# Shaping a minibinder against a YwqK family antitoxin

The target was a toxin-antitoxin system YwqK family antitoxin from Cytophagales, or possibly one domain of it.

Target sequence: MLAAALAACQAPRGPVGFWSRNRLDAQQERHGPWRAYFDSAATKLASRGHYRHGRPRGHWRYYAYQGQLDHDDRYRSGGLMLVRHFHANGQVARQGQAHLESDSAVVQYYWFGRWLLYDTIGREIGWELYDKGYRMAQGKGATNVSHKPRSSRQGSK

Starting minibinder: MDVEKIKKELEEIVKANPDASPEELVKIFLEYLIAKYGEPFKVKAEGDYFVIESPELPFFVPKKQ

Folding the sequences together gives this model.
């Protein structure tokens, strides 16, 4: 009996003909439409998107076990990702940028730049600033621009 | 923060995703930790391990069982 191990995390195919997904390319890498599930019976969708030769591309959606959208990613060039996290009610809770970075020794994923935070009705309530995954600063409310008039310097010193 | 509990949770994620690349798993780990624990960690794949850097101390999750 040489049945391939039915890995619980393998993304099983949907119905034939309508759900042509979870395929591999000639190099045995994920390619085309892709869906992953929390369970082996494929009843709890965990994520969906596309791969191109083993690399995720385009718009990826990730779901909570209860079925609501938890976060999504939009893959851009150079490993840049635009990321949104959602409240349980579907409103954006937090959004910003992430980078997926690889070199010969290390693969890492980190948030960077400015991230905006929102309440459950879509009001901006804060911000965070990241540098390679480390929170460098944060604040509450919408950006309060403190514009102070420039002083004219006319005296002699 | 219970590092042994988190480590076990991440090990289960590795088991659940046998076809995932290190690039995919570092992202899955970070997003899982954010969703469950409310703040970002730094996650790396290096050598035979994933390295999870929390505000306190880093810990390690083997890439293979």
């Amino acid at each position: 009996m040489l049945a391939a191990a039915l890995a619980a995390c393998q993304a099983p195919r949907g119905p034939v003909g309508f759900w042509s997904r979870n395929r591999l390319d000639a190099q045995q890498e994920r390619h085309g439409p892709w869906r992953a599930y929390f369970d082996s019976a494929a009843t709890k969708l965990a994520s969906r998107g596309h791969y191109r030769h083993g690399r995720p591309r385009g718009h990826w959606r990730y779901y909570a076990y209860q079925g609501q959208l938890d976060h999504d990613d939009r893959y851009r060039s150079g490993g840049l990702m635009l990321v949104r996290h959602f409240h349980a009610n579907g409103q954006v809770a937090r959004q910003g940028q992430a980078h997926l970075e690889s070199d010969s020794a290390v693969v890492q994923y980190y948030w960077f730049g400015r991230w905006l935070l929102y309440d459950t009705i879509g009001r901006e309530i804060g911000w965070e600033l990241y540098d390679k995954g480390y929170r460098m600063a944060q604040g509450k409310g919408a950006t309060n621009v403190s514009h102070k008039p420039r002083s004219s310097r006319q005296g002699s010193k | 923060m219970d590092v042994e509990k988190i480590k076990k949770e991440l090990e289960e994620i590795v088991k659940a995703n046998p076809d995932a690349s290190p690039e995919e798993l570092v992202k899955i780990f970070l997003e899982y930790l954010i969703a469950k624990y409310g703040e970002p960690f730094k996650v790396k794949a290096e050598g035979d391990y994933f390295v999870i850097e929390s505000p306190e101390l880093p810990f390690f999750v083997p890439k293979k069982q």

All structures and binding outcomes described here were predicted by computer, and none was measured.

## The binder's helices and their surroundings

When K15R was made in round 1, predicted binding stayed put. The binder's Lys15, in helix 1, had no lasting contact with the target, and the arginine version could not be placed reliably enough to interpret. The starting design remained the incumbent, the best design so far.

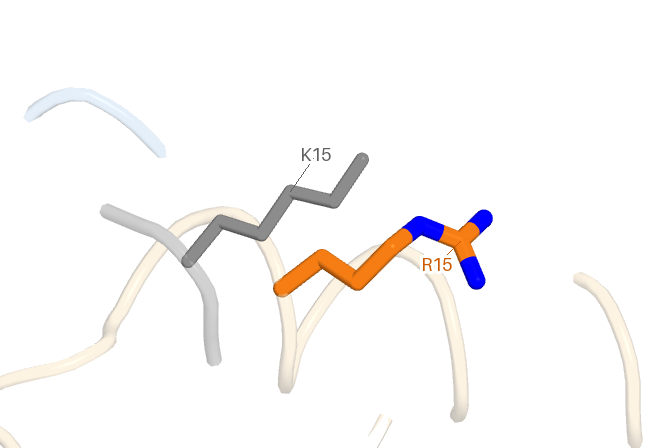
K15R, with no target residue near enough to draw; close-ups show the old side chain in gray, the new one in orange and target residues in blue. Here and below, any dashes link polar atoms that lie close in one sampled model; a bond that most other predictions lack is treated as absent in the text.

A35M was worth a look in round 2, because it hardly moved predicted binding. In helix 2, the binder's Ala35 had made no consistent contact, whereas methionine reached the target's Met1 and Asp70. Extra contact alone was evidently not enough, and alanine stayed.

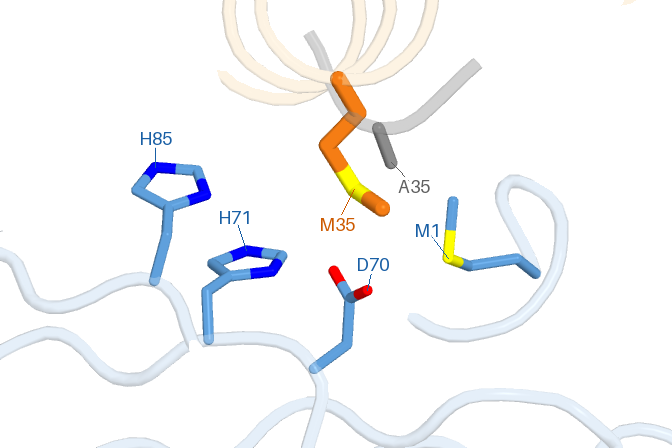
A35M beside target Met1, Asp70, His71 and His85.

The outcome of F60Y in round 3 was no real change in computed binding. Neither ring engaged the target from this position in the binder's strand 3, so the added hydroxyl presumably had little to offer. The substitution was set aside.

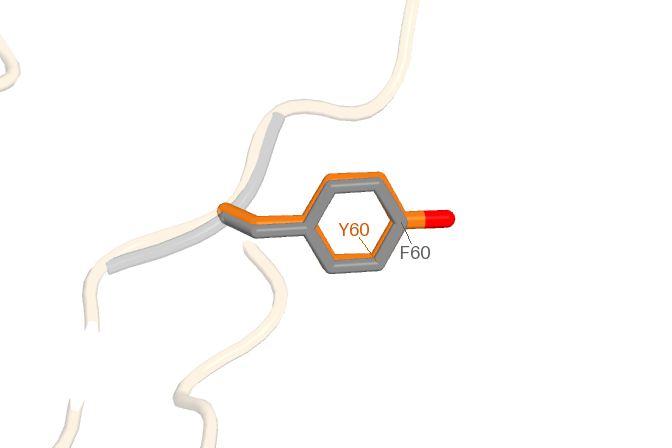
F60Y, with the old binder superimposed on the new pose and no target residue within drawing range.

With E23Y in round 4, predicted binding went up. The binder's Glu23, in helix 2, had formed a salt bridge with target Arg55, hydrogen-bonded to Ser102 and rested against Leu100 and Val107. Tyrosine hydrogen-bonded to Arg55 and lay against all of these residues, as well as target Pro56. A ring with a polar tip plausibly suited this partly greasy patch. Elsewhere, binder Leu30 picked up target Trp111, while binder Pro40 shifted from that tryptophan to target Arg135. This design became the incumbent.

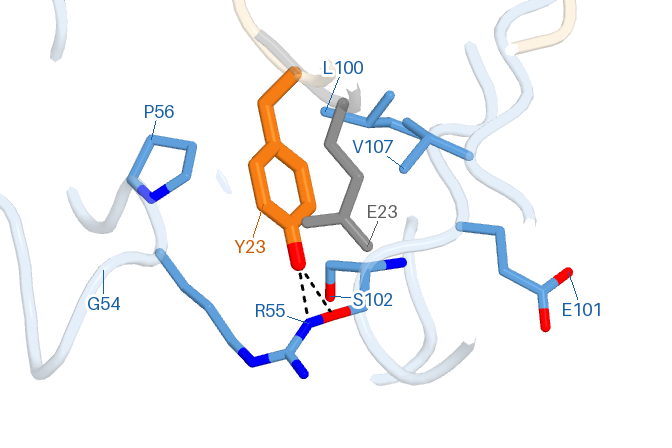
E23Y among target Arg55, Pro56, Leu100, Ser102 and Val107.

Round 5's E31F deserved attention because it impaired predicted binding. The binder's Glu31, also in helix 2, had hydrogen-bonded to target His85 and Tyr109, which a phenylalanine side chain cannot do. That explanation remained tentative, since the variant yielded no trustworthy model of the complex. Glutamate was retained.

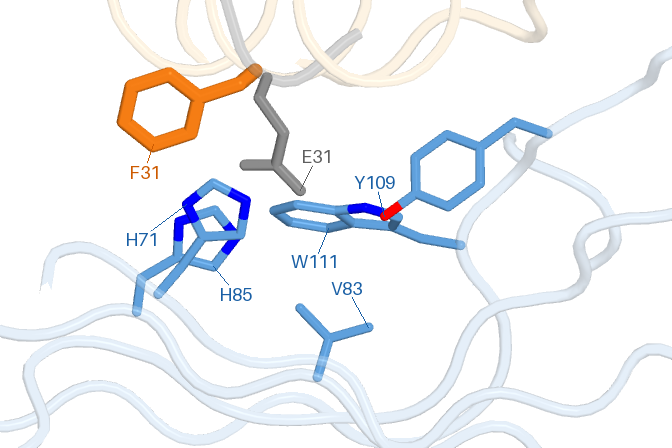
E31F near target His71, His85, Tyr109 and Trp111.

## The loop leading into strand 1

The result of K42P in round 6 was a gain in predicted binding. The binder's Lys42 had leaned on target Gln108 and Tyr110; proline kept Tyr110 and exchanged Gln108 for Gly133 and Tyr134. Proline restricts the backbone, and it may have steadied this loop just before binder strand 1 paired with the target.

Binder Ile13, Pro40 and Lys44 also gained contacts with target Leu6, Trp111 and Val106, respectively, although Pro40 left target Arg135 and binder Glu31 lost its hydrogen bond to target Tyr109. K42P joined E23Y in the incumbent.

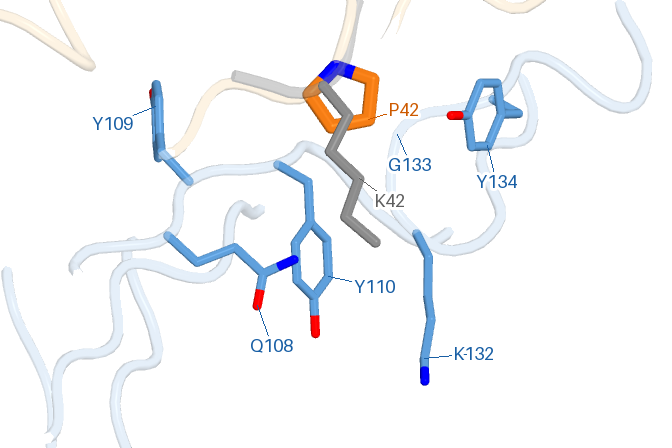
K42P alongside target Gln108, Tyr110, Gly133 and Tyr134.

When P42Y followed in round 7, modelled binding fell steeply. Tyrosine touched target Tyr110 and hydrogen-bonded to Gln108, but gave up Gly133 and Tyr134. Other contacts disappeared too, including a backbone hydrogen bond between binder Glu53 and target Tyr134. A larger side chain apparently could not replace the shape of proline, which stayed.

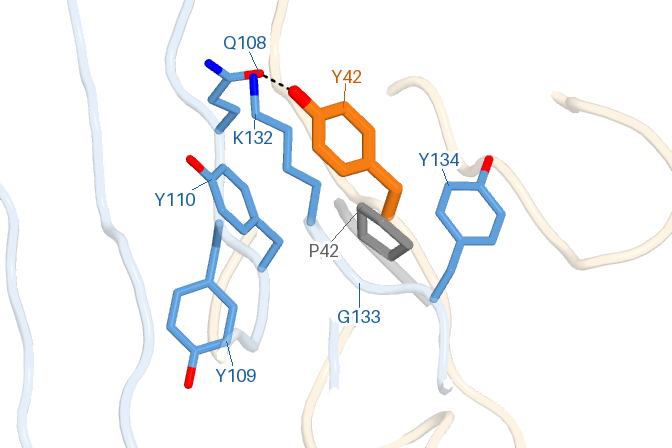
P42Y with target Gln108, Tyr110, Gly133 and Tyr134.

## Helix 2 and an outlying loop

Y32H merited a look in round 8, because it greatly improved predicted binding. The binder's Tyr32, in helix 2, had only grazed target Leu2 and Leu6, and histidine made no persistent target contact. The backbone hydrogen bond between binder Glu53 and target Tyr134 was also lost. The contacts did not explain this gain, but His32 was carried forward with Tyr23 and Pro42.

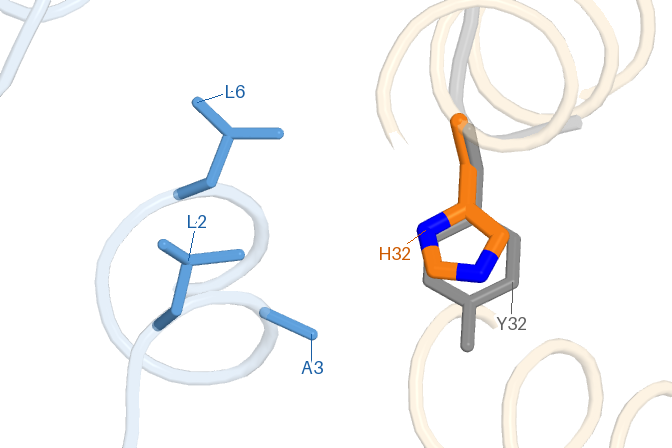
Y32H near target Leu2, Ala3 and Leu6.

The outcome of E31F, tried on the new incumbent in round 9, was a large loss of predicted binding. The binder's Glu31 had rested against target His71 and hydrogen-bonded to His85. Phenylalanine touched both histidines and reached target Leu2 and Leu6, but the hydrogen bond was gone, and binder Lys27 slipped off target Met81. Broader hydrophobic contact seemed a poor trade for a specific polar one, and the incumbent stood.

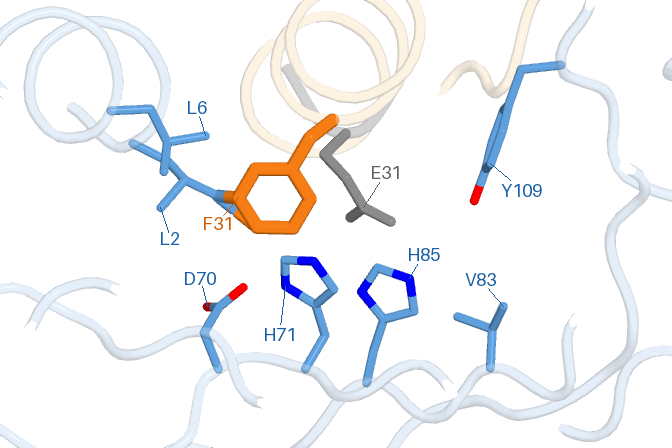
E31F among target Leu2, Leu6, His71 and His85.

Once K27I was made in round 10, computed binding dropped sharply. From helix 2, the binder's Lys27 had formed a salt bridge with target Asp73 and hydrogen bonds with Tyr62 and Tyr75, while lying along Met81 and Tyr109. Isoleucine preserved only the Tyr109 contact. The site appeared to use both the long carbon chain and the charged tip of lysine, which was kept.

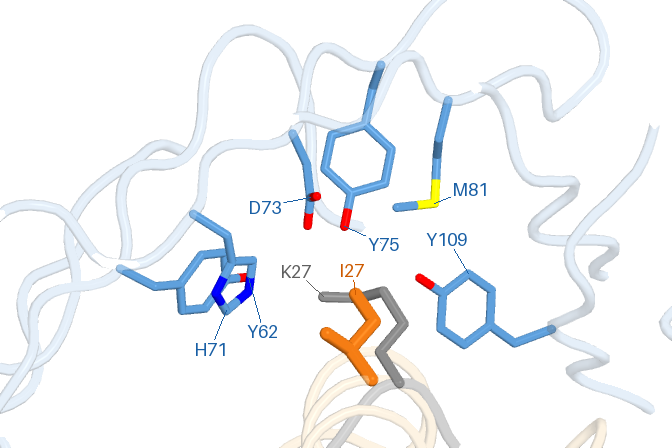
K27I facing target Tyr62, Asp73, Tyr75, Met81 and Tyr109.

Round 11's L57G was instructive because it severely weakened predicted binding. Neither residue at this binder loop position held a contact with the target, so the interface offered no explanation. Replacing leucine with flexible glycine may have loosened the binder's own fold. Leu57 stayed.

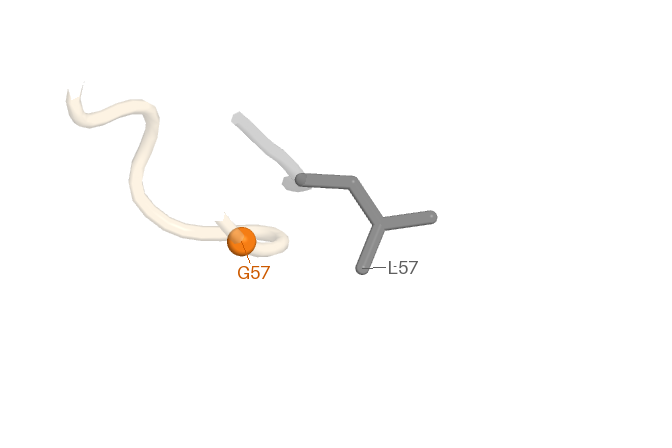
L57G, with no target residue close enough to appear.

## Strand 1 and the target's paired strand

The result of A45E in round 12 was a loss of modelled binding. Like the binder's Ala45, glutamate made a backbone-to-backbone hydrogen bond with target Val107, but its side chain added no contact. Meanwhile, binder Lys27 lost its hydrogen bonds to target Tyr62 and Tyr75, suggesting an indirect cost. The substitution was dropped.

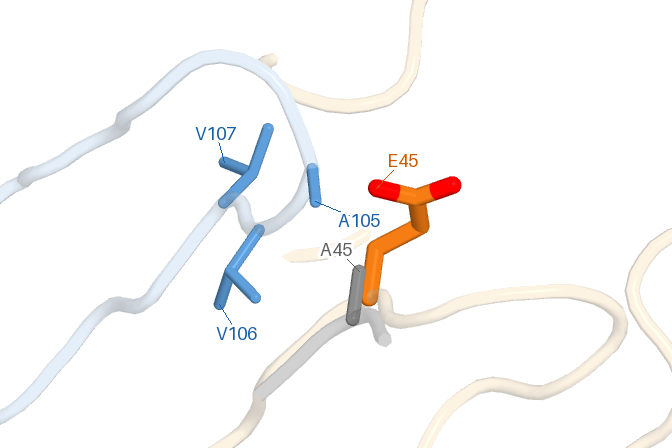
A45E next to target Ala105, Val106 and Val107.

With K44E in round 13, predicted binding went far down. The binder's Lys44 had stretched across target Val106 and Gln108. Glutamate hydrogen-bonded to Gln108 but left the valine, perhaps because it offers less nonpolar length. Binder Ala45 gained packing against target Val107, while binder Lys27 lost its bond to target Tyr75. The incumbent was unchanged.

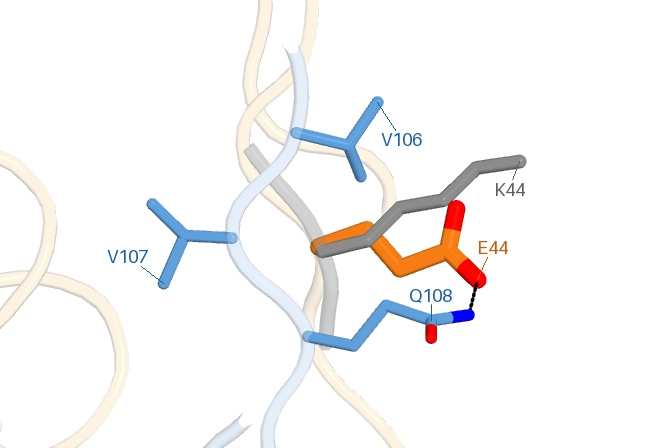
K44E across from target Val106, Val107 and Gln108.

G47N was worth examining in round 14, because it reduced computed binding. The binder's Gly47, in the loop after strand 1, had just brushed target Ala105. Asparagine found no stable partner, and neighbouring binder Glu46 lost touch with target Val106. The turn may have relied on the backbone freedom of glycine, which was retained.

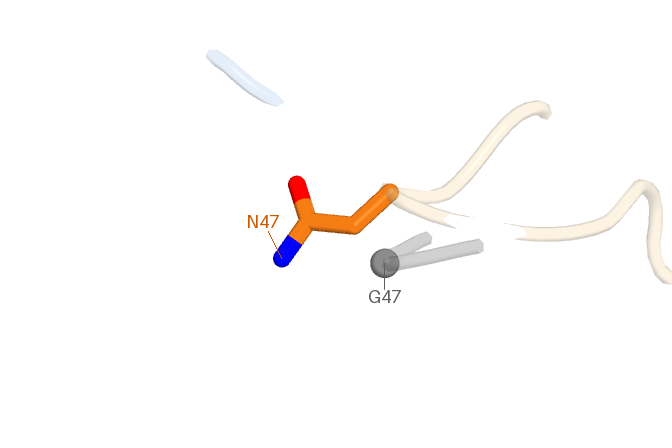
G47N, with no target residue near enough to show.

## Helix 2 and its adjoining loop

The outcome of K27E in round 15 was a heavy loss of predicted binding. Glutamate still touched target Tyr109, but it put a negative charge near Asp73 and lacked the hydrogen bonds to Tyr62 and Tyr75. Together with K27I, this suggested that the site called for a positive group able to donate hydrogen bonds. Binder Lys27 remained.

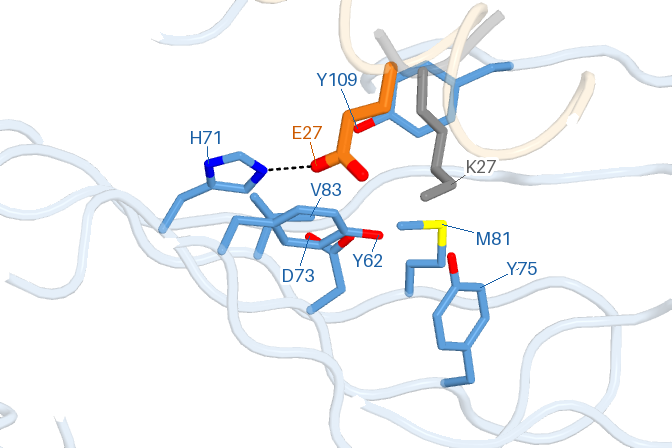
K27E surrounded by target Tyr62, Asp73, Tyr75 and Tyr109.

When E31R was made in round 16, modelled binding declined steeply. Arginine formed a salt bridge with target Asp70 but abandoned His71 and His85. As with phenylalanine, the new contact apparently failed to repay the lost His85 hydrogen bond, even though the charges matched. The binder kept Glu31.

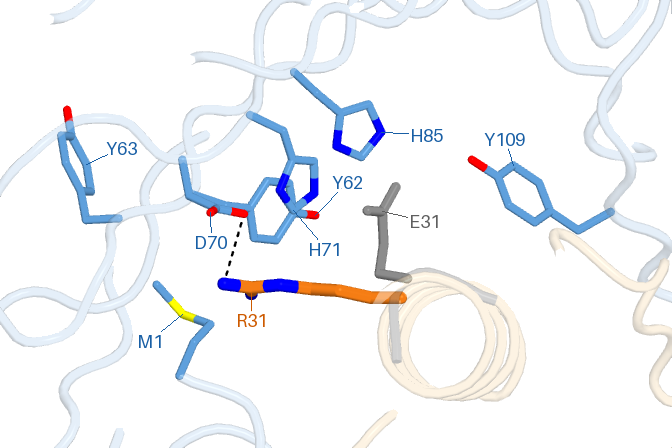
E31R beside target Asp70, His71 and His85.

P42K, a reversion, deserved a look in round 17 because it greatly impaired predicted binding. Lysine held on to target Tyr110 but not Gly133 or Tyr134, and binder Val26 parted from target Val107. Both lysine and tyrosine had now fared worse than proline, supporting the idea that the loop's shape mattered. Pro42 stayed in the incumbent.

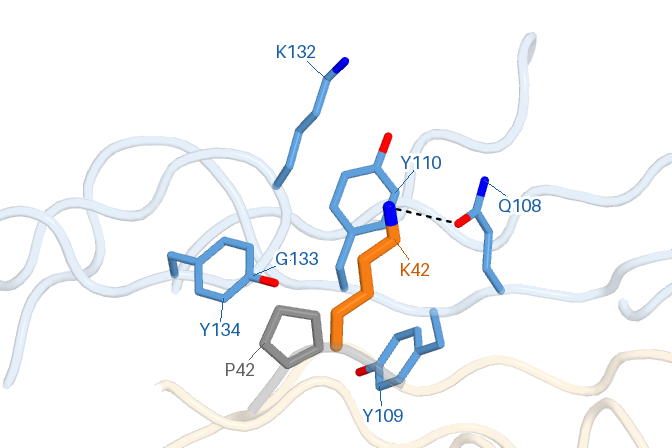
P42K near target Tyr110, Gly133 and Tyr134.

The result of L30M in round 18 was a gain in predicted binding. In helix 2, the binder's Leu30 had nestled against target Tyr109 and Trp111. Methionine kept both and added Tyr110. Its longer, unbranched side chain and polarizable sulfur probably fitted this aromatic stretch more closely. The substitution entered the incumbent.

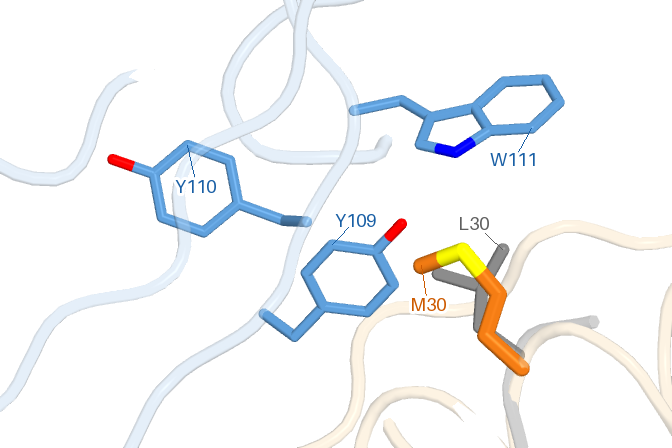
L30M against target Tyr109, Tyr110 and Trp111.

With the reversion Y23E in round 19, predicted binding stayed about level. Glutamate touched target Pro56 and Leu100 but lacked tyrosine's contacts with Arg55 and Val107, and binder Lys44 left target Gln108. The contacts did not reveal why this cost so little; tyrosine's earlier advantage may have depended on the rest of the binder. The incumbent kept Tyr23.

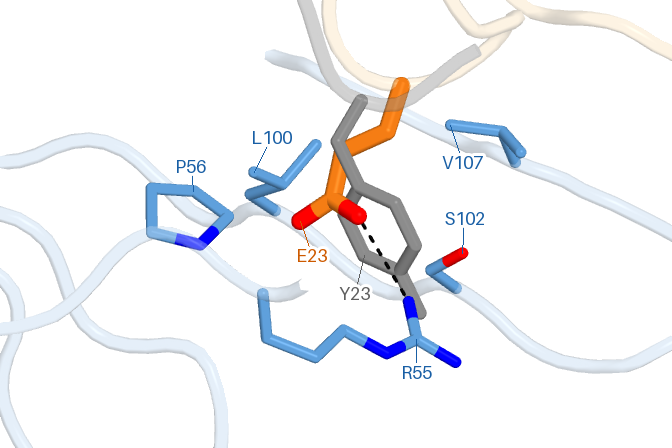
Y23E among target Arg55, Pro56, Leu100, Ser102 and Val107.

## The interface as a whole

The best design carried E23Y+L30M+Y32H+K42P. It was predicted to bind far better than the starting design, and its interface was modelled with confidence.

Final sequence: MDVEKIKKELEEIVKANPDASPYELVKIFMEHLIAKYGEPFPVKAEGDYFVIESPELPFFVPKKQ

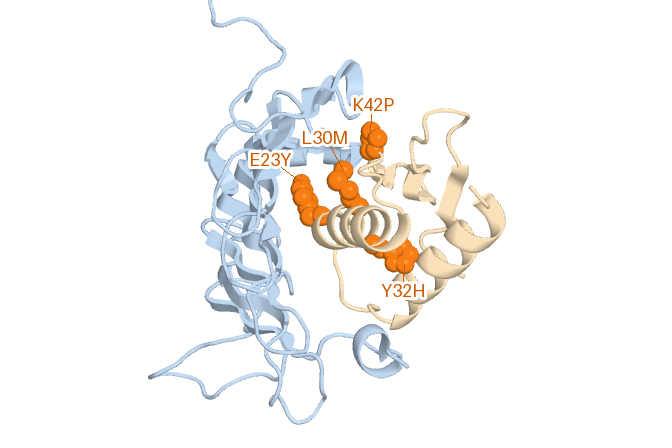
The whole final complex, with the target in pale blue, the binder in pale orange and side chains that differ from the start as orange spheres.

The predictions favored a binder that combined a docked helix with a paired strand. On helix 2, they preferred a long, positive Lys27 facing target Asp73, a hydrogen-bonding Glu31 at target His85, and a flexible, hydrophobic Met30 against target Tyr109 through Trp111. Binder Glu24 paired with target Arg30 and binder Ile34 touched Trp111, though neither was varied. Histidine was strongly preferred to tyrosine at binder position 32 for unclear reasons, while position 23 ultimately accepted either tyrosine or glutamate.

Along the strand, the backbones of binder Val43 and Ala45 bonded to target Tyr109 and Val107. The favored binder residues here were a rigid Pro42, a long Lys44, a small Ala45 and a flexible Gly47.

The predictions argued against glutamate at binder positions 27, 44 and 45, against isoleucine at 27, and against trading Glu31 for an aromatic or positive side chain. They also disfavored replacing Pro42 or trimming Leu57 to glycine, even though that leucine made no regular contact with the target.